Q: What is the target, and where is its site?

A: It is a cupin domain-containing protein from Pseudoclavibacter alba, possibly just one domain. The site spans a helical stretch and neighboring loops.

Q: Here is the target sequence: MMILTKHETLGTDKSGVRMQLIADASQTGGTATLQRVFLASNEPGASPHVHAYSFEAFFLQNGSMFFLEGECINEVRAGDVVLVPPGVHHAFAAGPCGAEANIVLTPGVERFDYFRLLAEVMEGRRPVGQLKEAGYIYDNVLVESANWEHFLLDHAITGERTEQM

And the starting minibinder: NGEAEKITERFRKFFAKALAALVAEIRKYSNSERVPEIAKVLQELVETDDPETNRELKKRLEKIVKSDGNPDKIAALLRKFMRMMVGIFI

What kind of evidence do we have?

A: All structures and outcomes are computed, and none is experimentally confirmed. Each step alters the incumbent, the best design so far.

Q: Is the binder's Glu47Lys variant predicted to bind worse than the incumbent?

A: Yes, worse, so it is dropped. Glu47 forms a salt bridge and a backbone hydrogen bond with target Lys132. The variant has no reliable pose, plausibly because that salt bridge is gone.

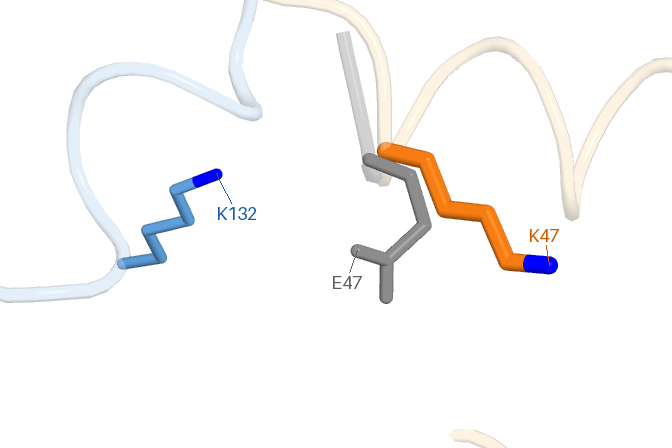
Glu47Lys near target Lys132, with the old side chain gray, the new one orange and target residues blue. The close-ups each come from a single predicted structure, whose polar contacts are dashed; the text goes by what most predictions agree on, which may be fewer bonds.

Q: Tighter or looser predicted binding after Ala4Leu, Val86Glu, Gly87Val and Ile90His?

A: Looser, and the incumbent stays. Ala4 touches target Tyr136, Gly87 hydrogen-bonds to target Ser47, and Ile90 makes only glancing contact. Val86 nestles against target Leu118, Val121 and Met122, where a charge probably fits badly. But the variant's pose is uncertain, and no replacement is isolated.

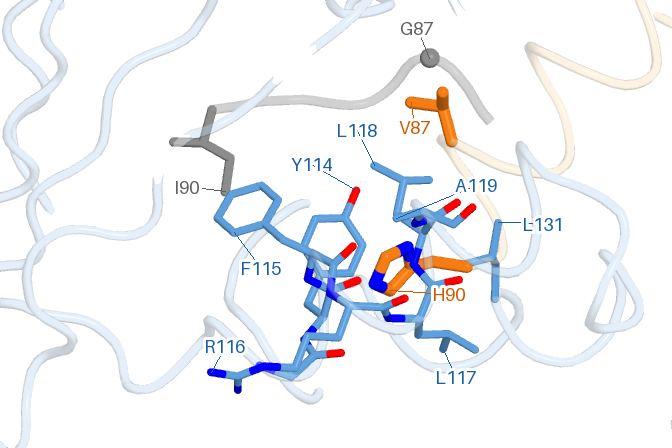
Ile90His and Gly87Val, overlaid on the earlier pose, near target Tyr114, Phe115 and Leu118.

Q: Tell me whether Phe89Leu gains or loses predicted affinity.

A: Neither, so Phe89 stays. Leucine keeps the contact with target Leu118 and adds Tyr114 and Leu131, while binder Lys80 leaves target Thr158. An aromatic ring seems unnecessary here.

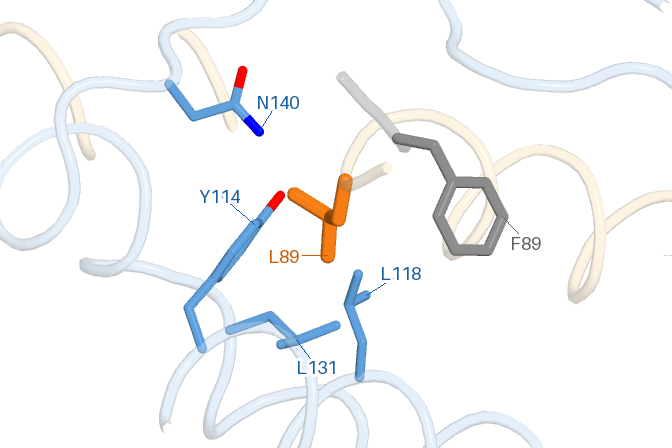
Phe89Leu among target Tyr114, Leu118, Leu131 and Asn140, with the old binder overlaid on the new pose.

Q: Is Glu47Phe predicted to be the better binder?

A: No, predicted worse, with no dependable pose, and it is discarded. Like lysine, phenylalanine cannot form a salt bridge with target Lys132, suggesting that losing the acid is the shared problem.

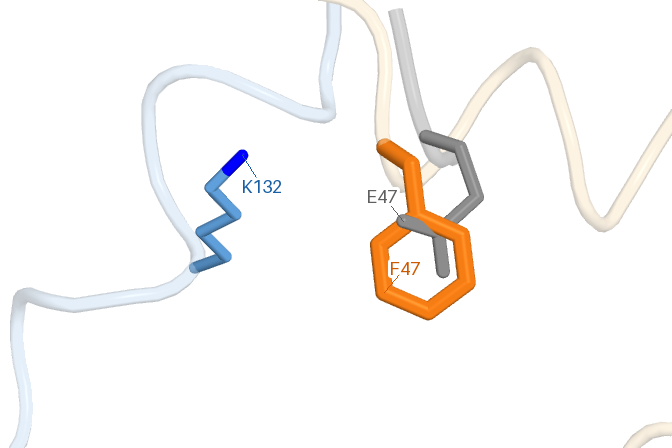
Glu47Phe beside target Lys132.

Q: Is the variant with Lys58Gln and Gly87Asn expected to bind worse?

A: No, better, and both carry forward. Gln58 keeps lysine's hydrogen bond to the backbone of target Gly124. Asn87, in the binder's fourth helix, retains the backbone bond to target Ser47 and adds a bond to the backbone of Pro44. That may help, though the replacements cannot be separated.

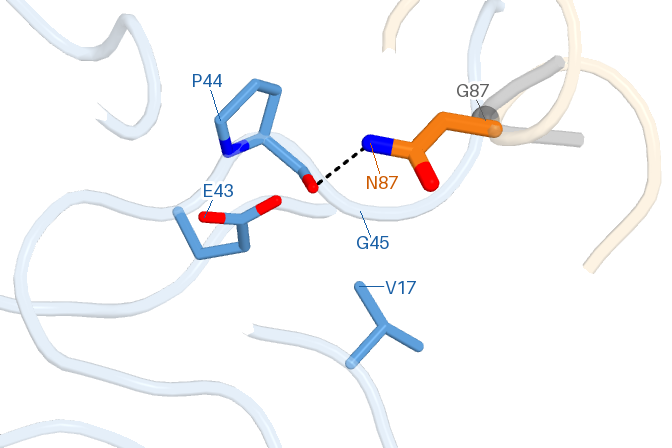
Gly87Asn near target Val17, Glu43, Pro44 and Gly45.

Q: Tighter or looser in the model after Phe89Tyr?

A: Neither, really, so the incumbent stands. Both rings lie against target Tyr114 and Leu118. Tyrosine trades Leu131 for Leu142 and loses a backbone hydrogen bond to Asn140, apparently an even exchange.

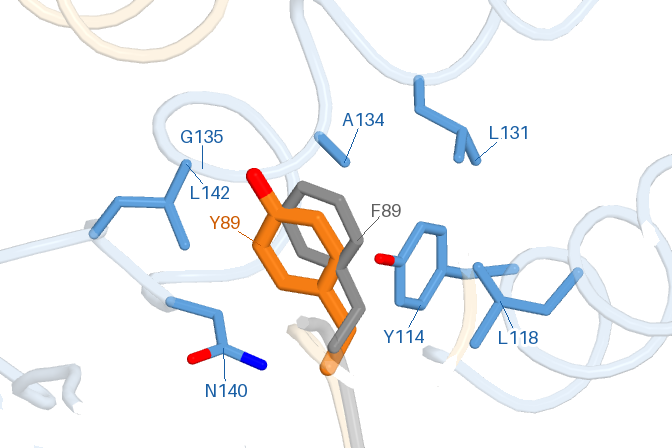
Phe89Tyr among target Tyr114, Leu118, Leu131, Asn140 and Leu142.

Q: Does Met84Arg gain or lose predicted affinity?

A: It gains, and is kept. Met84 has no consistent target contact, while arginine just brushes target Ser47 and Glu149, and binder Met85 now meets target Val128. Attraction to Glu149 is conceivable, but such faint contacts explain little.

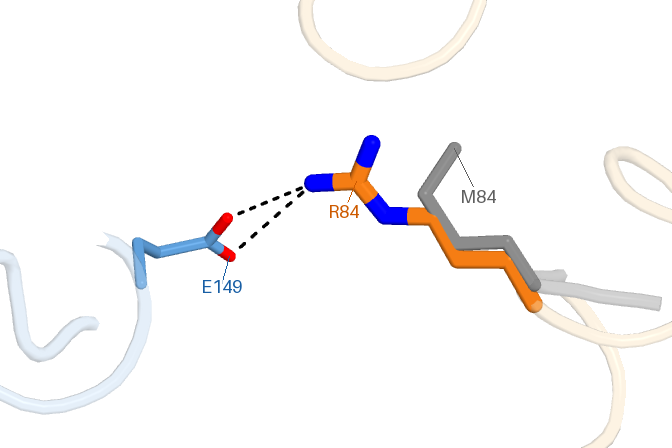
Met84Arg near target Glu149.

Q: Is Phe14Ile predicted to be the better binder?

A: No, predicted worse, so Phe14 stays in the first helix. Isoleucine still touches target Leu142 and adds Glu144, while binder Met85 loses target Val128. A broad ring may cover Leu142 better, but the contacts do not settle it.

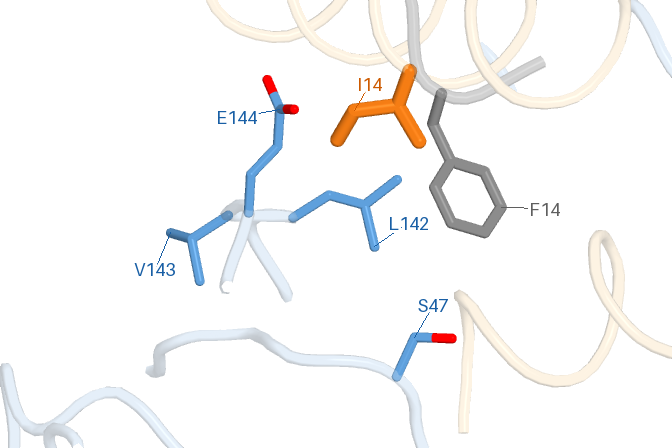
Phe14Ile near target Leu142, Val143 and Glu144.

Q: Is the variant with Phe14Ala and Lys80Ser predicted to bind worse?

A: Yes, far worse, and both are dropped. They remove the ring against target Leu142 and the charge that pairs with target Glu160, and no trustworthy pose emerges. Either loss could be responsible.

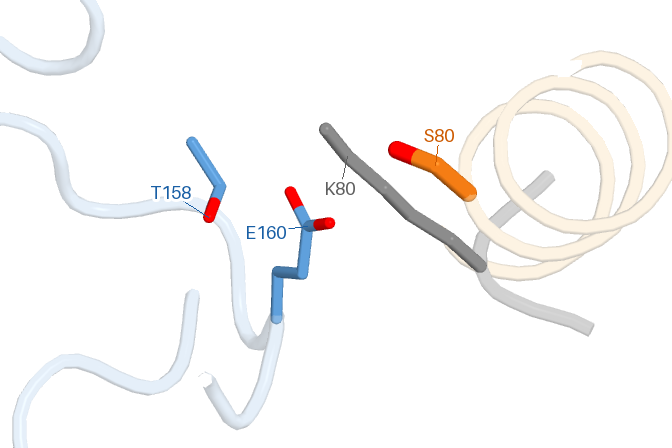
Lys80Ser near target Thr158 and Glu160.

Q: Tighter or looser predicted binding after Phe89Gln?

A: Tighter, making this the incumbent. Phenylalanine contacts target Met19, Tyr114 and Leu118, whereas glutamine lies against Met122. The binder shifts, bringing its Phe14 against target Val143 and Glu144. Since leucine and tyrosine bring no gain, a flexible polar side chain may allow a better overall fit.

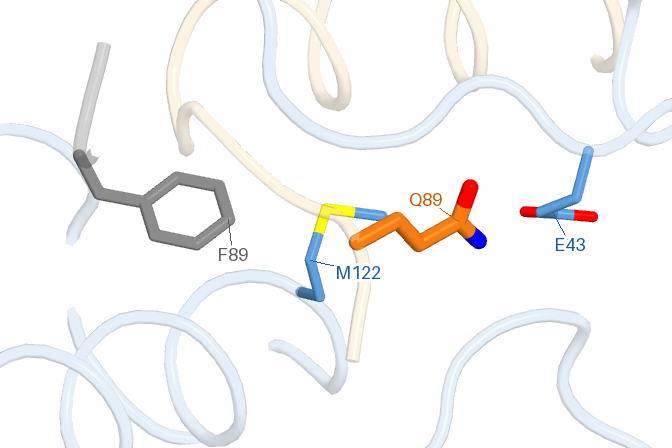
Phe89Gln near target Glu43 and Met122, with the old binder overlaid on the new pose.

Q: Tell me whether Glu3Asp gains or loses computed affinity.

A: Neither, and Glu3 remains. Both acids rest against target Tyr136, which binder Asn1 now touches too. Side-chain length seems to matter little here.

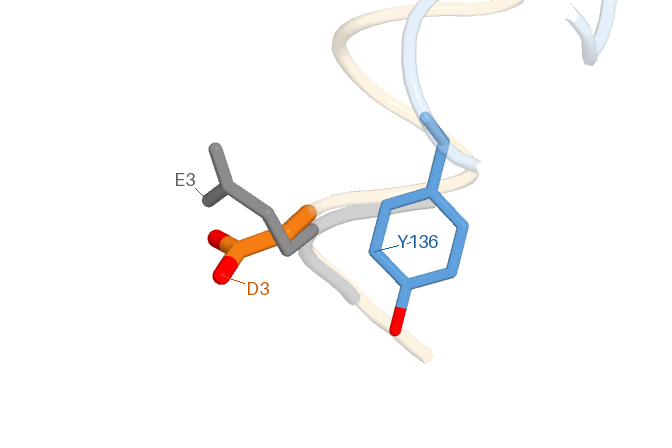
Glu3Asp beside target Tyr136.

Q: Are Phe14Tyr and Asn54His together predicted to make a better binder?

A: No, predicted comparable, so neither is kept. Tyr14 preserves the ring's contacts with target Leu142, Val143 and Glu144. His54, in the third helix, gives up a hydrogen bond to target Gly124, but adds Arg125 and Arg126 to the contact with Pro127. These changes may offset each other.

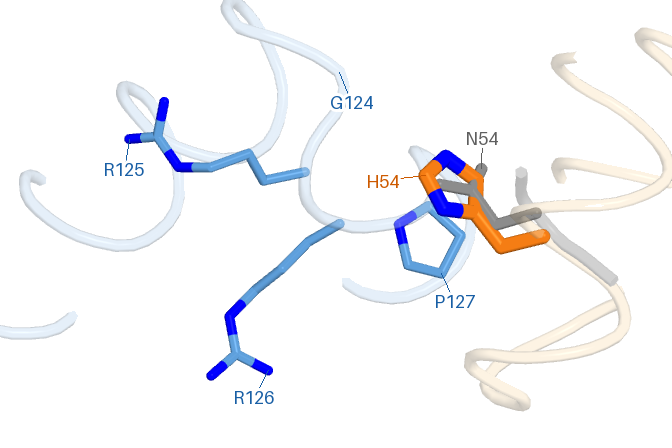
Asn54His beside target Gly124, Arg125, Arg126 and Pro127.

Q: Is Ile88Ala expected to bind worse than the incumbent?

A: No, better, and it carries forward. Isoleucine sits among target residues including Val17, Ala46, Phe92 and Phe115, while alanine makes just a backbone hydrogen bond to Ser47. The pose shifts: binder Arg10 bonds to target Leu142's backbone, binder Lys17 pairs with target Glu149, and binder Arg12 leaves the like-charged target Lys132. Less bulk probably lets the binder settle.

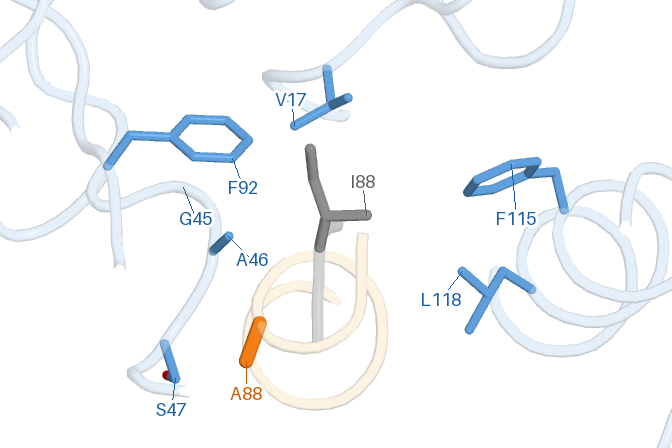
Ile88Ala near target Val17, Ala46, Ser47, Phe92 and Phe115.

Q: Tighter or looser in the model after Lys17Ile, Asp50Leu, Asn87Arg and Ile90Met?

A: Much looser, so all are dropped. Ile17 loses the salt bridge to target Glu149, and position 50 still only grazes target Pro127. Arg87 pairs with target Glu43 but loses the bond to Ser15's backbone. Met90 keeps target Val17 but loses Ala46 and Phe92. The losses plausibly outweigh the gains, with no single cause established.

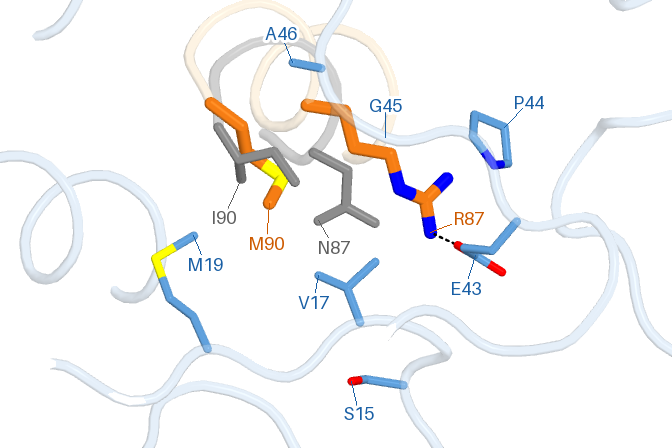
Asn87Arg and Ile90Met near target Ser15, Val17, Glu43 and Ala46.

Q: Do Gly2Ala, Ile7Gln, Leu45Met and Ile90Leu together gain or lose predicted affinity?

A: They gain, and all are kept. Positions 2 and 45 contribute little contact before or after. Gln7 retains target Gly135, Tyr136 and Val141 and adds a hydrogen bond to Leu142's backbone. Leu90, at the binder's tip, swaps target Phe92 for Phe115 and bonds through its backbone to Asn140. Those bonds may help, but the credit belongs to the group.

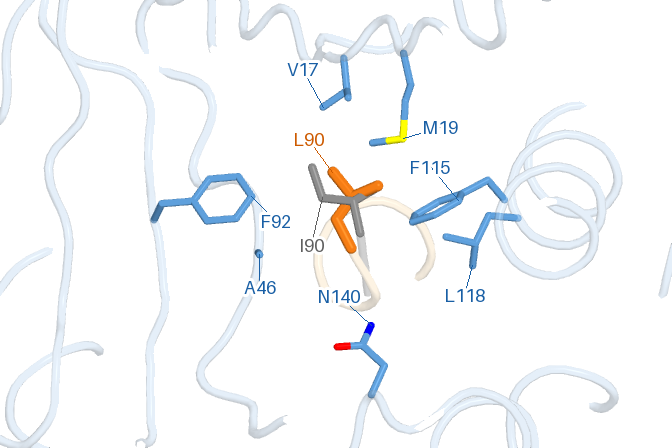
Ile90Leu among target Val17, Ala46, Phe92, Phe115 and Asn140.

Q: Which design is best overall?

A: That last one, predicted to bind far better than the start, with a confidently modelled interface. It carries Gly2Ala, Ile7Gln, Leu45Met, Lys58Gln, Met84Arg, Gly87Asn, Ile88Ala, Phe89Gln and Ile90Leu.

Its sequence is: NAEAEKQTERFRKFFAKALAALVAEIRKYSNSERVPEIAKVLQEMVETDDPETNRELQKRLEKIVKSDGNPDKIAALLRKFMRRMVNAQL

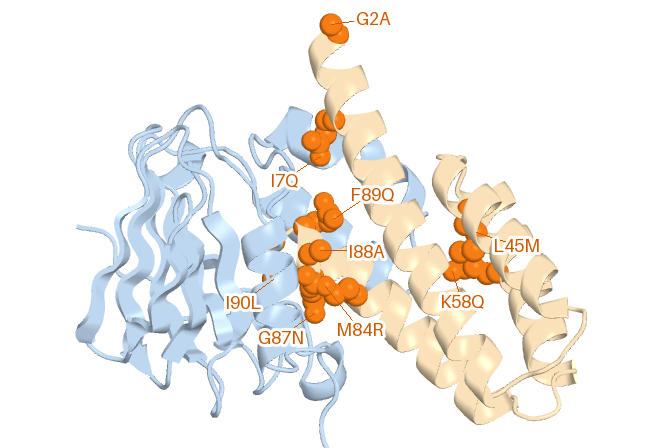
The whole final complex, with the target pale blue, the binder pale orange and side chains that differ from the start as orange spheres.

Q: So what does this target want from a binder?

A: The predictions favor an interface carried mainly by the binder's first and fourth helices. Nonpolar side chains cover the target's hydrophobic patches: Phe11 against Leu131 and Leu142, Met82 against Val128, Val86 against Leu118, Val121 and Met122, and Leu90 against Val17 and Phe115.

Around these, binder Gln7, Arg10, Arg84 and Asn87 hydrogen-bond to the target's backbone, while binder Lys13, Lys17 and Lys80 pair with target Glu144, Glu149 and Glu160. Single replacements most directly support arginine at 84, a small residue at 88 and glutamine at 89.

The predictions argue against removing the acid at binder position 47 or the ring at 14, although neither is a prominent contact in the final pose. Less certainly, since these changes come in groups, they discourage a charge at 86 or losing the lysines at 17 and 80.